Editing a nanobody against cgR_1859

The target is the UPF0102 protein cgR_1859 from Corynebacterium glutamicum.

Target sequence: MKTQKQYLGAFGEDVALQQYLDDQATLLDRNVRYSCGELDLIVRLASGVVVFVEVKTRRGSAFDSAAAVNNQKMLRMRRAAALWLEGKPYTPIRFDVVAIVLDPHTGRPGITVYEDVEHGAR

Starting nanobody, numbered sequentially along the chain: EVQLVESGGGLVQTGGSLRLSCTASGSTSSIFIMGWYRQVPGTQYELVAGITRFGSTDYEDSVKGRFTISRDNAKNTLYLQMNSLKPEDTGMYYCAGVSVRGTGQSWGQGTQVTVSS

A model of the two together, with the target as the first chain:
């Protein structure tokens, strides 16, 4: 079954990825799926910090509350991140949420990055 | 500076097909999203289809399944294959390119598509 959400999701992930690449990050992995959770993007910043990114995409006006990450989603992201990190050298990590809002007429992306949401997410 | 040149418009009967092309030249490395826009006389223009440099696509609901956007990054060329055309698809079609961070948007001159009953 195809939905507007499925098509928009892939488009939004590309936009979010380019945002990090423009800031000199490198892509480590994407669309990582485990039984316990999933990760949309994994990037390494120029600083060396590894960032696990949740991307939320919608068409329409901005929606600040839609960018919130609830405790269940955060737990699933932490579990998936732990699995992805197994066997790798220690590295500082961070969890980000990127909200992509596409203008309904022009399709122009509005991008909001919520950095380090583990400490502010609930 | 980016220049965009559209081609492929014309007159076609309902149910017919057209293929639009748009060639980008100049400082094209900053363009991440390319798209086709249309304007029906007396209205605002709207996105018909967009495609990222990585190939992900976005379509207006009314064209899904009938139109296909594609791009050839090596040739800096954007395509729109339009099938099963309807009179409501009539309009001026524009090619545009957008960067992720920039506020600017580059536009072509437009190509007319007319679908007769």
């Amino acid at each position: 079954m195809k939905t507007q959400k499925q098509y928009l999701g892939a488009f939004g992930e590309d936009v979010a990825l380019q945002q990090y690449l423009d800031d000199q990050a490198t892509l480590l992995d994407r669309n990582v799926r485990y039984s316990c959770g999933e990760l949309d993007l994994i990037v390494r910043l120029a600083s060396g910090v590894v960032v696990f990114v949740e991307v939320k995409t919608r068409r329409g006006s901005a929606f600040d509350s839609a960018a919130a990450v609830n405790n269940q989603k955060m737990l699933r992201m932490r579990r998936a991140a732990a699995l992805w990190l197994e066997g790798k050298p220690y590295t500082p990590i961070r969890f980000d949420v990127v909200a992509i809002v596409l203008d309904p007429h022009t399709g122009r992306p509005g991008i909001t990055v919520y950095e380090d949401v583990e400490h502010g997410a609930r | 500076e980016v220049q965009l040149v559209e081609s492929g418009g014309g007159l076609v009967q309902t149910g017919g097909s057209l293929r639009l092309s748009c060639t980008a030249s100049g400082s094209t490395s900053s363009i991440f999203i390319m798209g086709w826009y249309r304007q029906v006389p007396g209205t605002q223009y709207e996105l018909v289809a967009g495609i990222t440099r990585f190939g992900s696509t976005d379509y207006e609901d009314s064209v899904k399944g009938r139109f296909t956007i594609s791009r050839d990054n090596a040739k800096n060329t954007l395509y729109l294959q339009m099938n099963s055309l309807k009179p409501e698809d009539t309009g001026m079609y524009y090619c545009a390119g957008v960067s992720v961070r920039g506020t600017g948007q580059s536009w072509g001159q437009g190509t007319q598509v007319t679908v007769s009953s």

All structures here come from modelling, and every effect on binding is a prediction from those models rather than a measurement.

What does Phe54Lys do in the nanobody's CDR2 loop, where the ring rests against target Asp14 and Leu17? The variant scores far below the template, the best design so far, which at this point is the starting nanobody. No reliable bound arrangement emerges. Lysine could in principle pair with Asp14, but probably cannot replace a broad hydrophobic face against the target's helix.

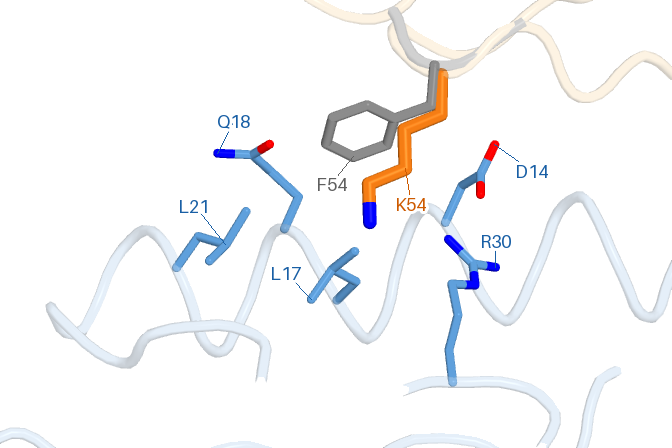
Phe54Lys laid onto the earlier design's pose near target Asp14 and Leu17, with the old side chain gray, the new one orange and target residues blue. Only one of the repeated predictions is pictured each time, with dashes for its possible hydrogen bonds; a bond that most other predictions lack is treated as absent in the text.

CDR1's Ile33 sits against target Phe11 and Pro109, so what follows from Ile33Val? The predicted effect is negative, and the variant's placement is uncertain. Valine is one carbon shorter and may leave a gap between these nonpolar partners.

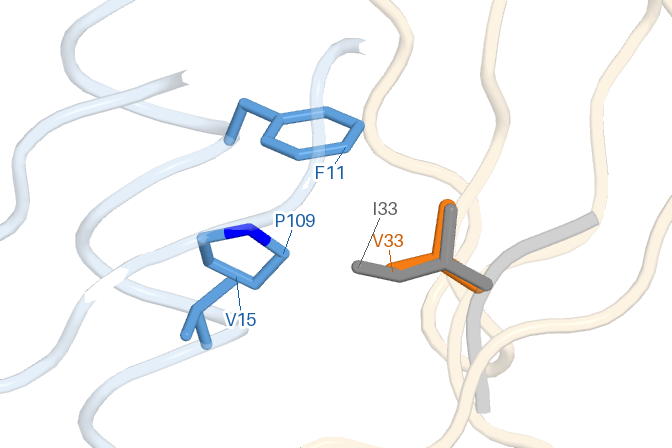
Ile33Val with target Phe11, Val15 and Pro109.

In CDR2, Asp58 touches target Phe11 and forms a salt bridge with target Arg59. How does Asp58Tyr fare? It scores about level with the template, which keeps its aspartate. Tyrosine hydrogen-bonds to target Gln4 and Arg59 and lies against Leu8 and Phe11. These gains may be offset by losing the salt bridge, along with contacts made by binder Leu47 and Arg101.

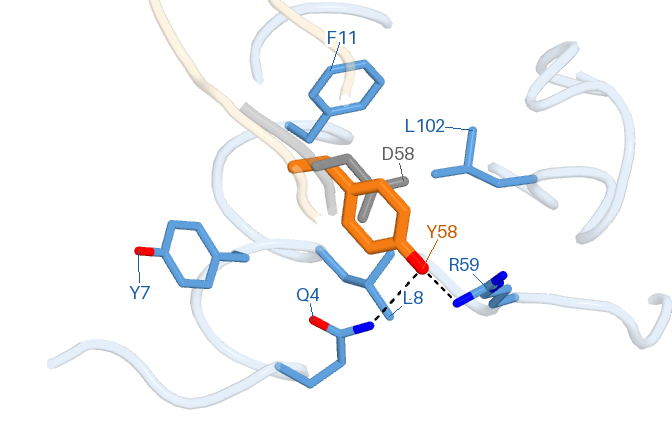
Asp58Tyr with target Gln4, Leu8, Phe11 and Arg59.

What about Ile33Tyr, which puts a ring where isoleucine meets target Phe11 and Pro109? This edit is predicted to be very harmful, and the model finds no convincing complex. Taken with the valine result, this suggests a site fitted closely to isoleucine.

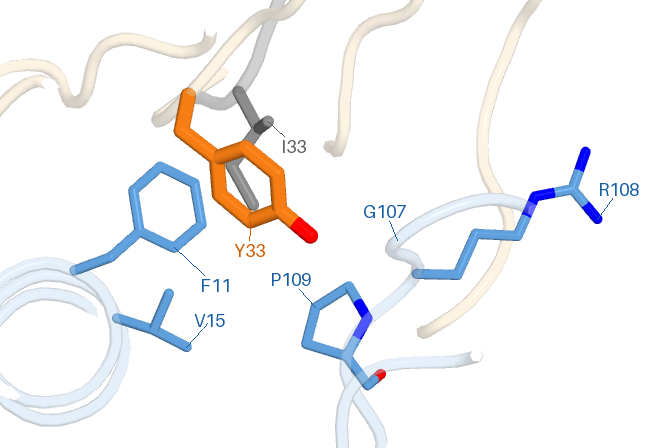
Ile33Tyr with target Phe11, Arg108 and Pro109.

Asp58Ile exchanges the acid beside target Phe11 and Arg59 for a branched hydrocarbon. Which way does that go? The variant scores above the template and replaces it. Isoleucine keeps the Phe11 contact without any salt bridge, so a compact nonpolar group seems to suit that ring better than a charge does.

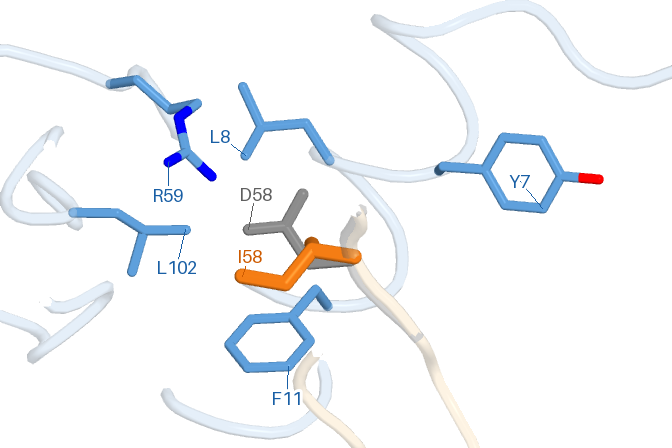
Asp58Ile with target Leu8, Phe11 and Arg59.

Does Gly104Pro matter, at a CDR3 position with no consistent target contact? It is predicted to be harmless, with no gain, and is not kept. Proline also stays clear of the target, and the loop apparently tolerates its rigidity.

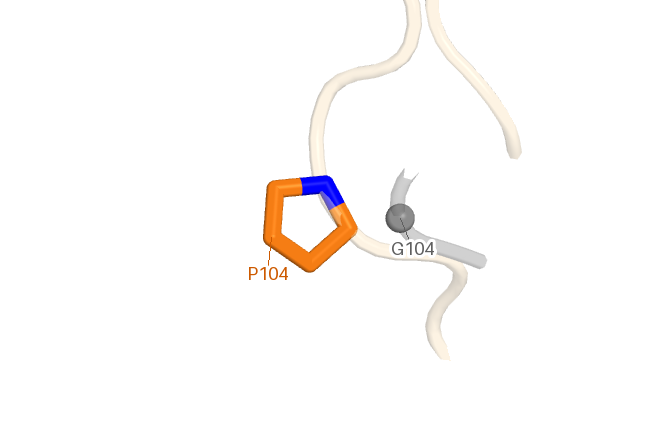
Gly104Pro, with no target residue near enough to draw.

CDR2's Ser56 nestles against target Ala10 and Phe11, hydrogen-bonding to the Ala10 backbone and, through both side chain and backbone, to Asp14. What comes of Ser56Leu? The predicted effect is strongly negative, with no dependable pose. Leucine lacks the hydroxyl and is probably too bulky for so close an approach to the helix.

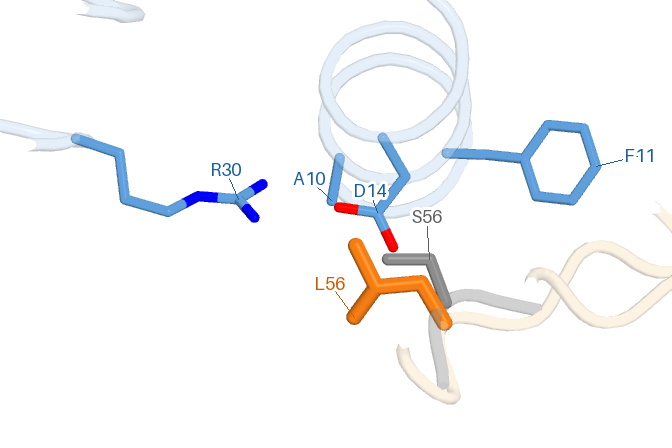
Ser56Leu with target Ala10, Phe11 and Asp14.

How does Arg101His play out in CDR3, where arginine touches target Asp22 and pairs with Asp23? The variant scores much the same, and the template stands. Histidine only grazes target Gln19, Asp22, Pro109 and Ile111, while binder Val100 gains contact with target Val15. The salt bridge seems dispensable, perhaps because water competes for those charges.

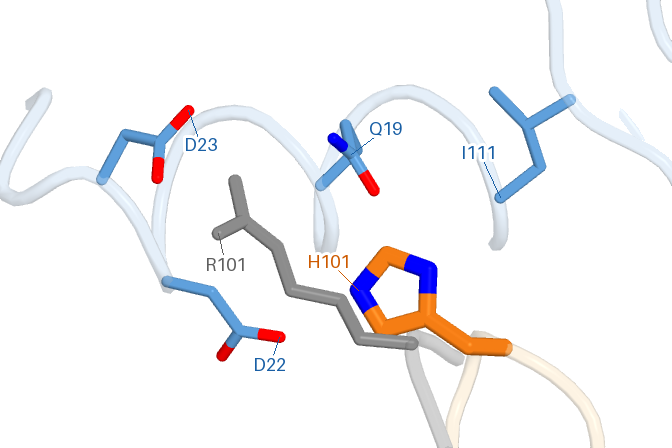
Arg101His with target Gln19, Asp22, Asp23 and Ile111.

Ile58 now lies against target Phe11. What is the effect of Ile58Ser? The variant scores far below the template and has no well-defined position on the target. Serine probably offers too little surface to cover the ring.

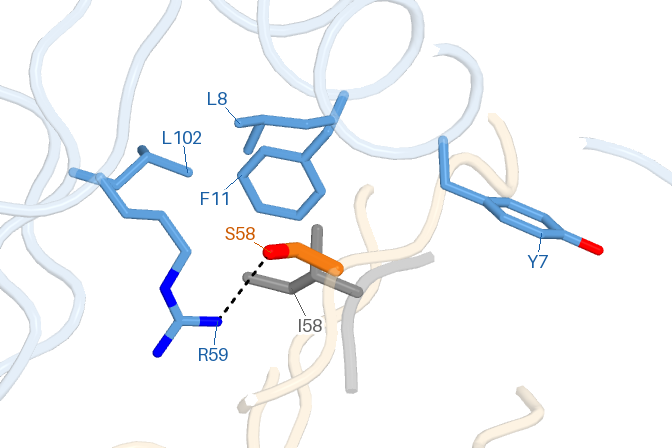
Ile58Ser with target Leu8, Phe11 and Arg59.

Next door, Thr57 only brushes target Tyr7 and Phe11. What does Thr57Ala bring? It is predicted to be helpful and joins the template. Alanine touches these residues just as lightly, but binder Tyr59 now rests on target Tyr7 and makes a backbone hydrogen bond to Gln4. The benefit may be indirect, with the smaller residue letting this stretch settle against the helix.

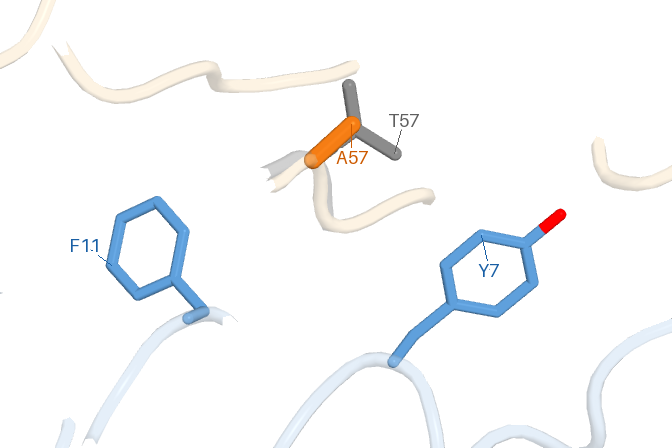
Thr57Ala with target Tyr7 and Phe11.

In CDR3, Val100 contacts target Gln18. How does Val100Leu compare? The predicted effect is positive, and this edit is also carried forward. Leucine keeps Gln18 and reaches target Val15 and Ile111, so its extra length likely buries more hydrophobic surface.

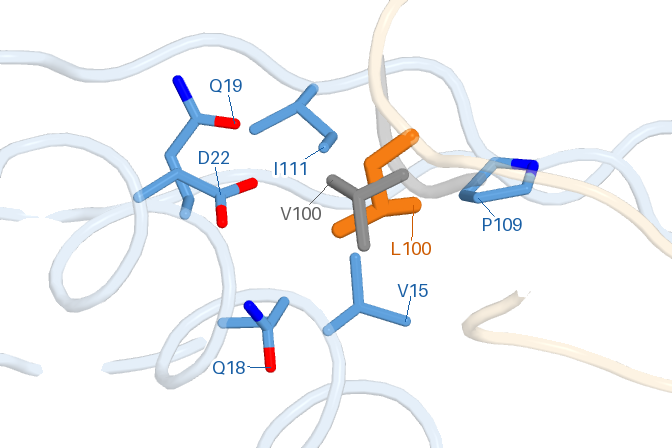
Val100Leu with target Val15, Gln18 and Ile111.

CDR3's Gly102 has only a glancing contact with target Arg108. What happens with Gly102Glu? The predicted effect is neutral, so glycine stays. Glutamate makes a backbone hydrogen bond to Arg108 but no salt bridge, so nearby opposite charges need not pair.

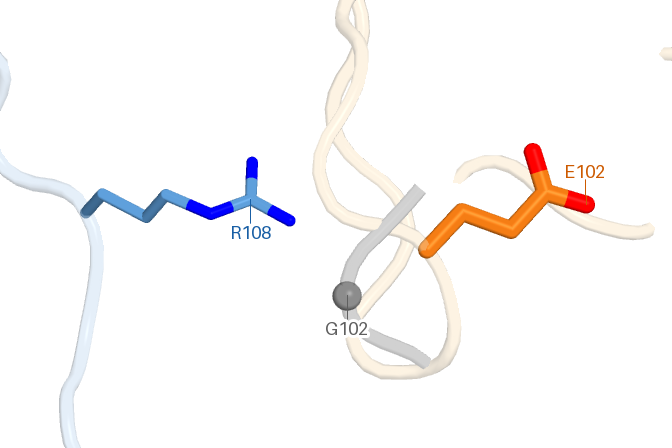
Gly102Glu with target Arg108.

And Arg53Lys, where the CDR2 arginine skims target Gln18? It scores alongside the template and is left out. Lysine keeps both the charge and the faint contact, which probably explains the tie.

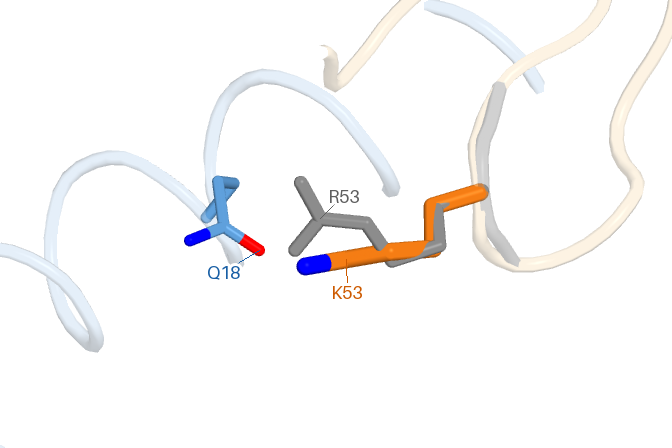
Arg53Lys with target Gln18.

With Ala57 and Leu100 in place, Ile58 touches both target Leu8 and Phe11. How does Ile58Ser fare in this setting? It is again predicted to be very harmful. Serine touches Phe11 and hydrogen-bonds to target Arg59 but misses Leu8. Binder Asp61 also loses its bond to target Gln4, and binder Lys64 its contact with Tyr7. One hydrogen bond seems a poor substitute for nonpolar bulk here.

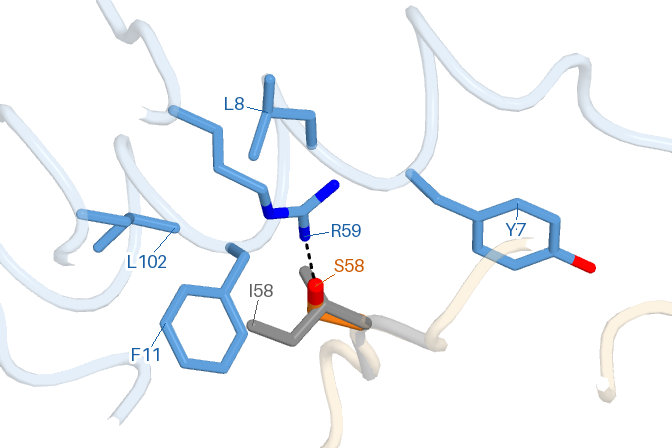
Ile58Ser in the updated template, with target Leu8, Phe11 and Arg59.

CDR2's Tyr59 leans on target Tyr7 and bonds through its backbone to Gln4. What does Tyr59His change? The variant scores about the same, and tyrosine is retained. Histidine makes only slight contact with target Gln4 and Arg59, but binder Lys64 gains a hydrogen bond to Gln4, which may compensate.

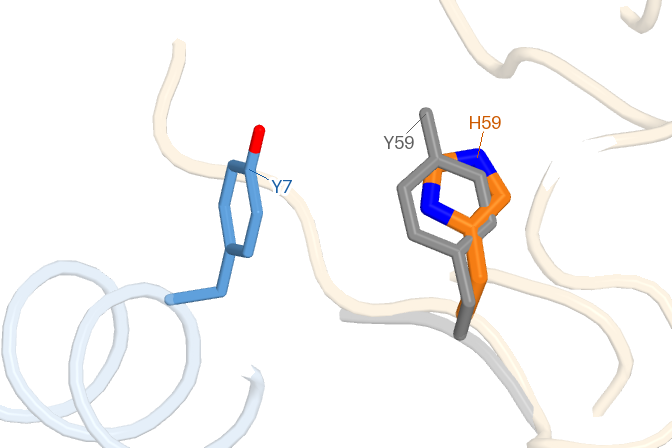
Tyr59His with target Tyr7.

What of Ser56Arg, which places a long, positive side chain where serine touches target Ala10 and Phe11 and bonds to Ala10 and Asp14? It scores far below the template. Arginine keeps the backbone-mediated bonds and adds a salt bridge to target Glu13, but it loses the Phe11 contact and the side-chain bond to Asp14, and approaches the like charge of target Arg30. As with leucine, losing the small hydroxyl side chain is the likely common cost.

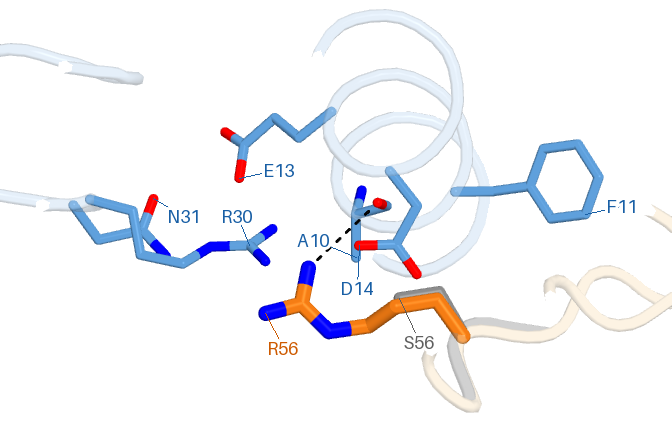
Ser56Arg with target Ala10, Glu13, Asp14 and Arg30.

The best design carries Thr57Ala, Asp58Ile and Val100Leu. It scores far above the starting nanobody, and its interface is predicted with confidence.

Final sequence: EVQLVESGGGLVQTGGSLRLSCTASGSTSSIFIMGWYRQVPGTQYELVAGITRFGSAIYEDSVKGRFTISRDNAKNTLYLQMNSLKPEDTGMYYCAGVSLRGTGQSWGQGTQVTVSS

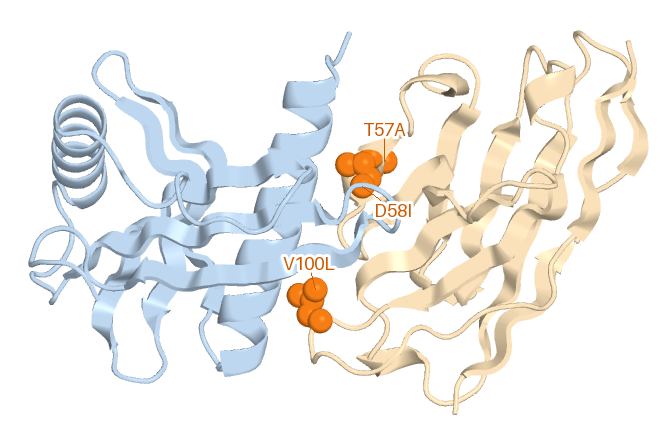
The final complex, with the target pale blue, the binder pale orange and side chains that differ from the start as orange spheres.

The predictions favor a binder that covers the target's helical face around Phe11 and Asp14 with closely fitted side chains. Binder positions 33 and 58 do best with isoleucine, against target Phe11 and Pro109 and against Leu8 and Phe11, respectively. Position 54 prefers its aromatic ring over target Leu17, position 56 a small hydroxyl bonded to Asp14, and position 100 a leucine reaching Val15 and Ile111. Alanine is favored over threonine at 57. Binder Phe32 and Thr52 also meet this helix, and framework Tyr37, Glu46 and Leu47 hold the target's His105–Thr106 loop, though none of these was edited.

The predictions argue against resizing Ile33, putting lysine at 54, enlarging Ser56 or shrinking position 58 to serine. Binder positions 53, 59, 101, 102 and 104 each tolerate the one edit tried. Across these variants, well-placed nonpolar contact is predicted to help more than an added hydrogen bond or salt bridge.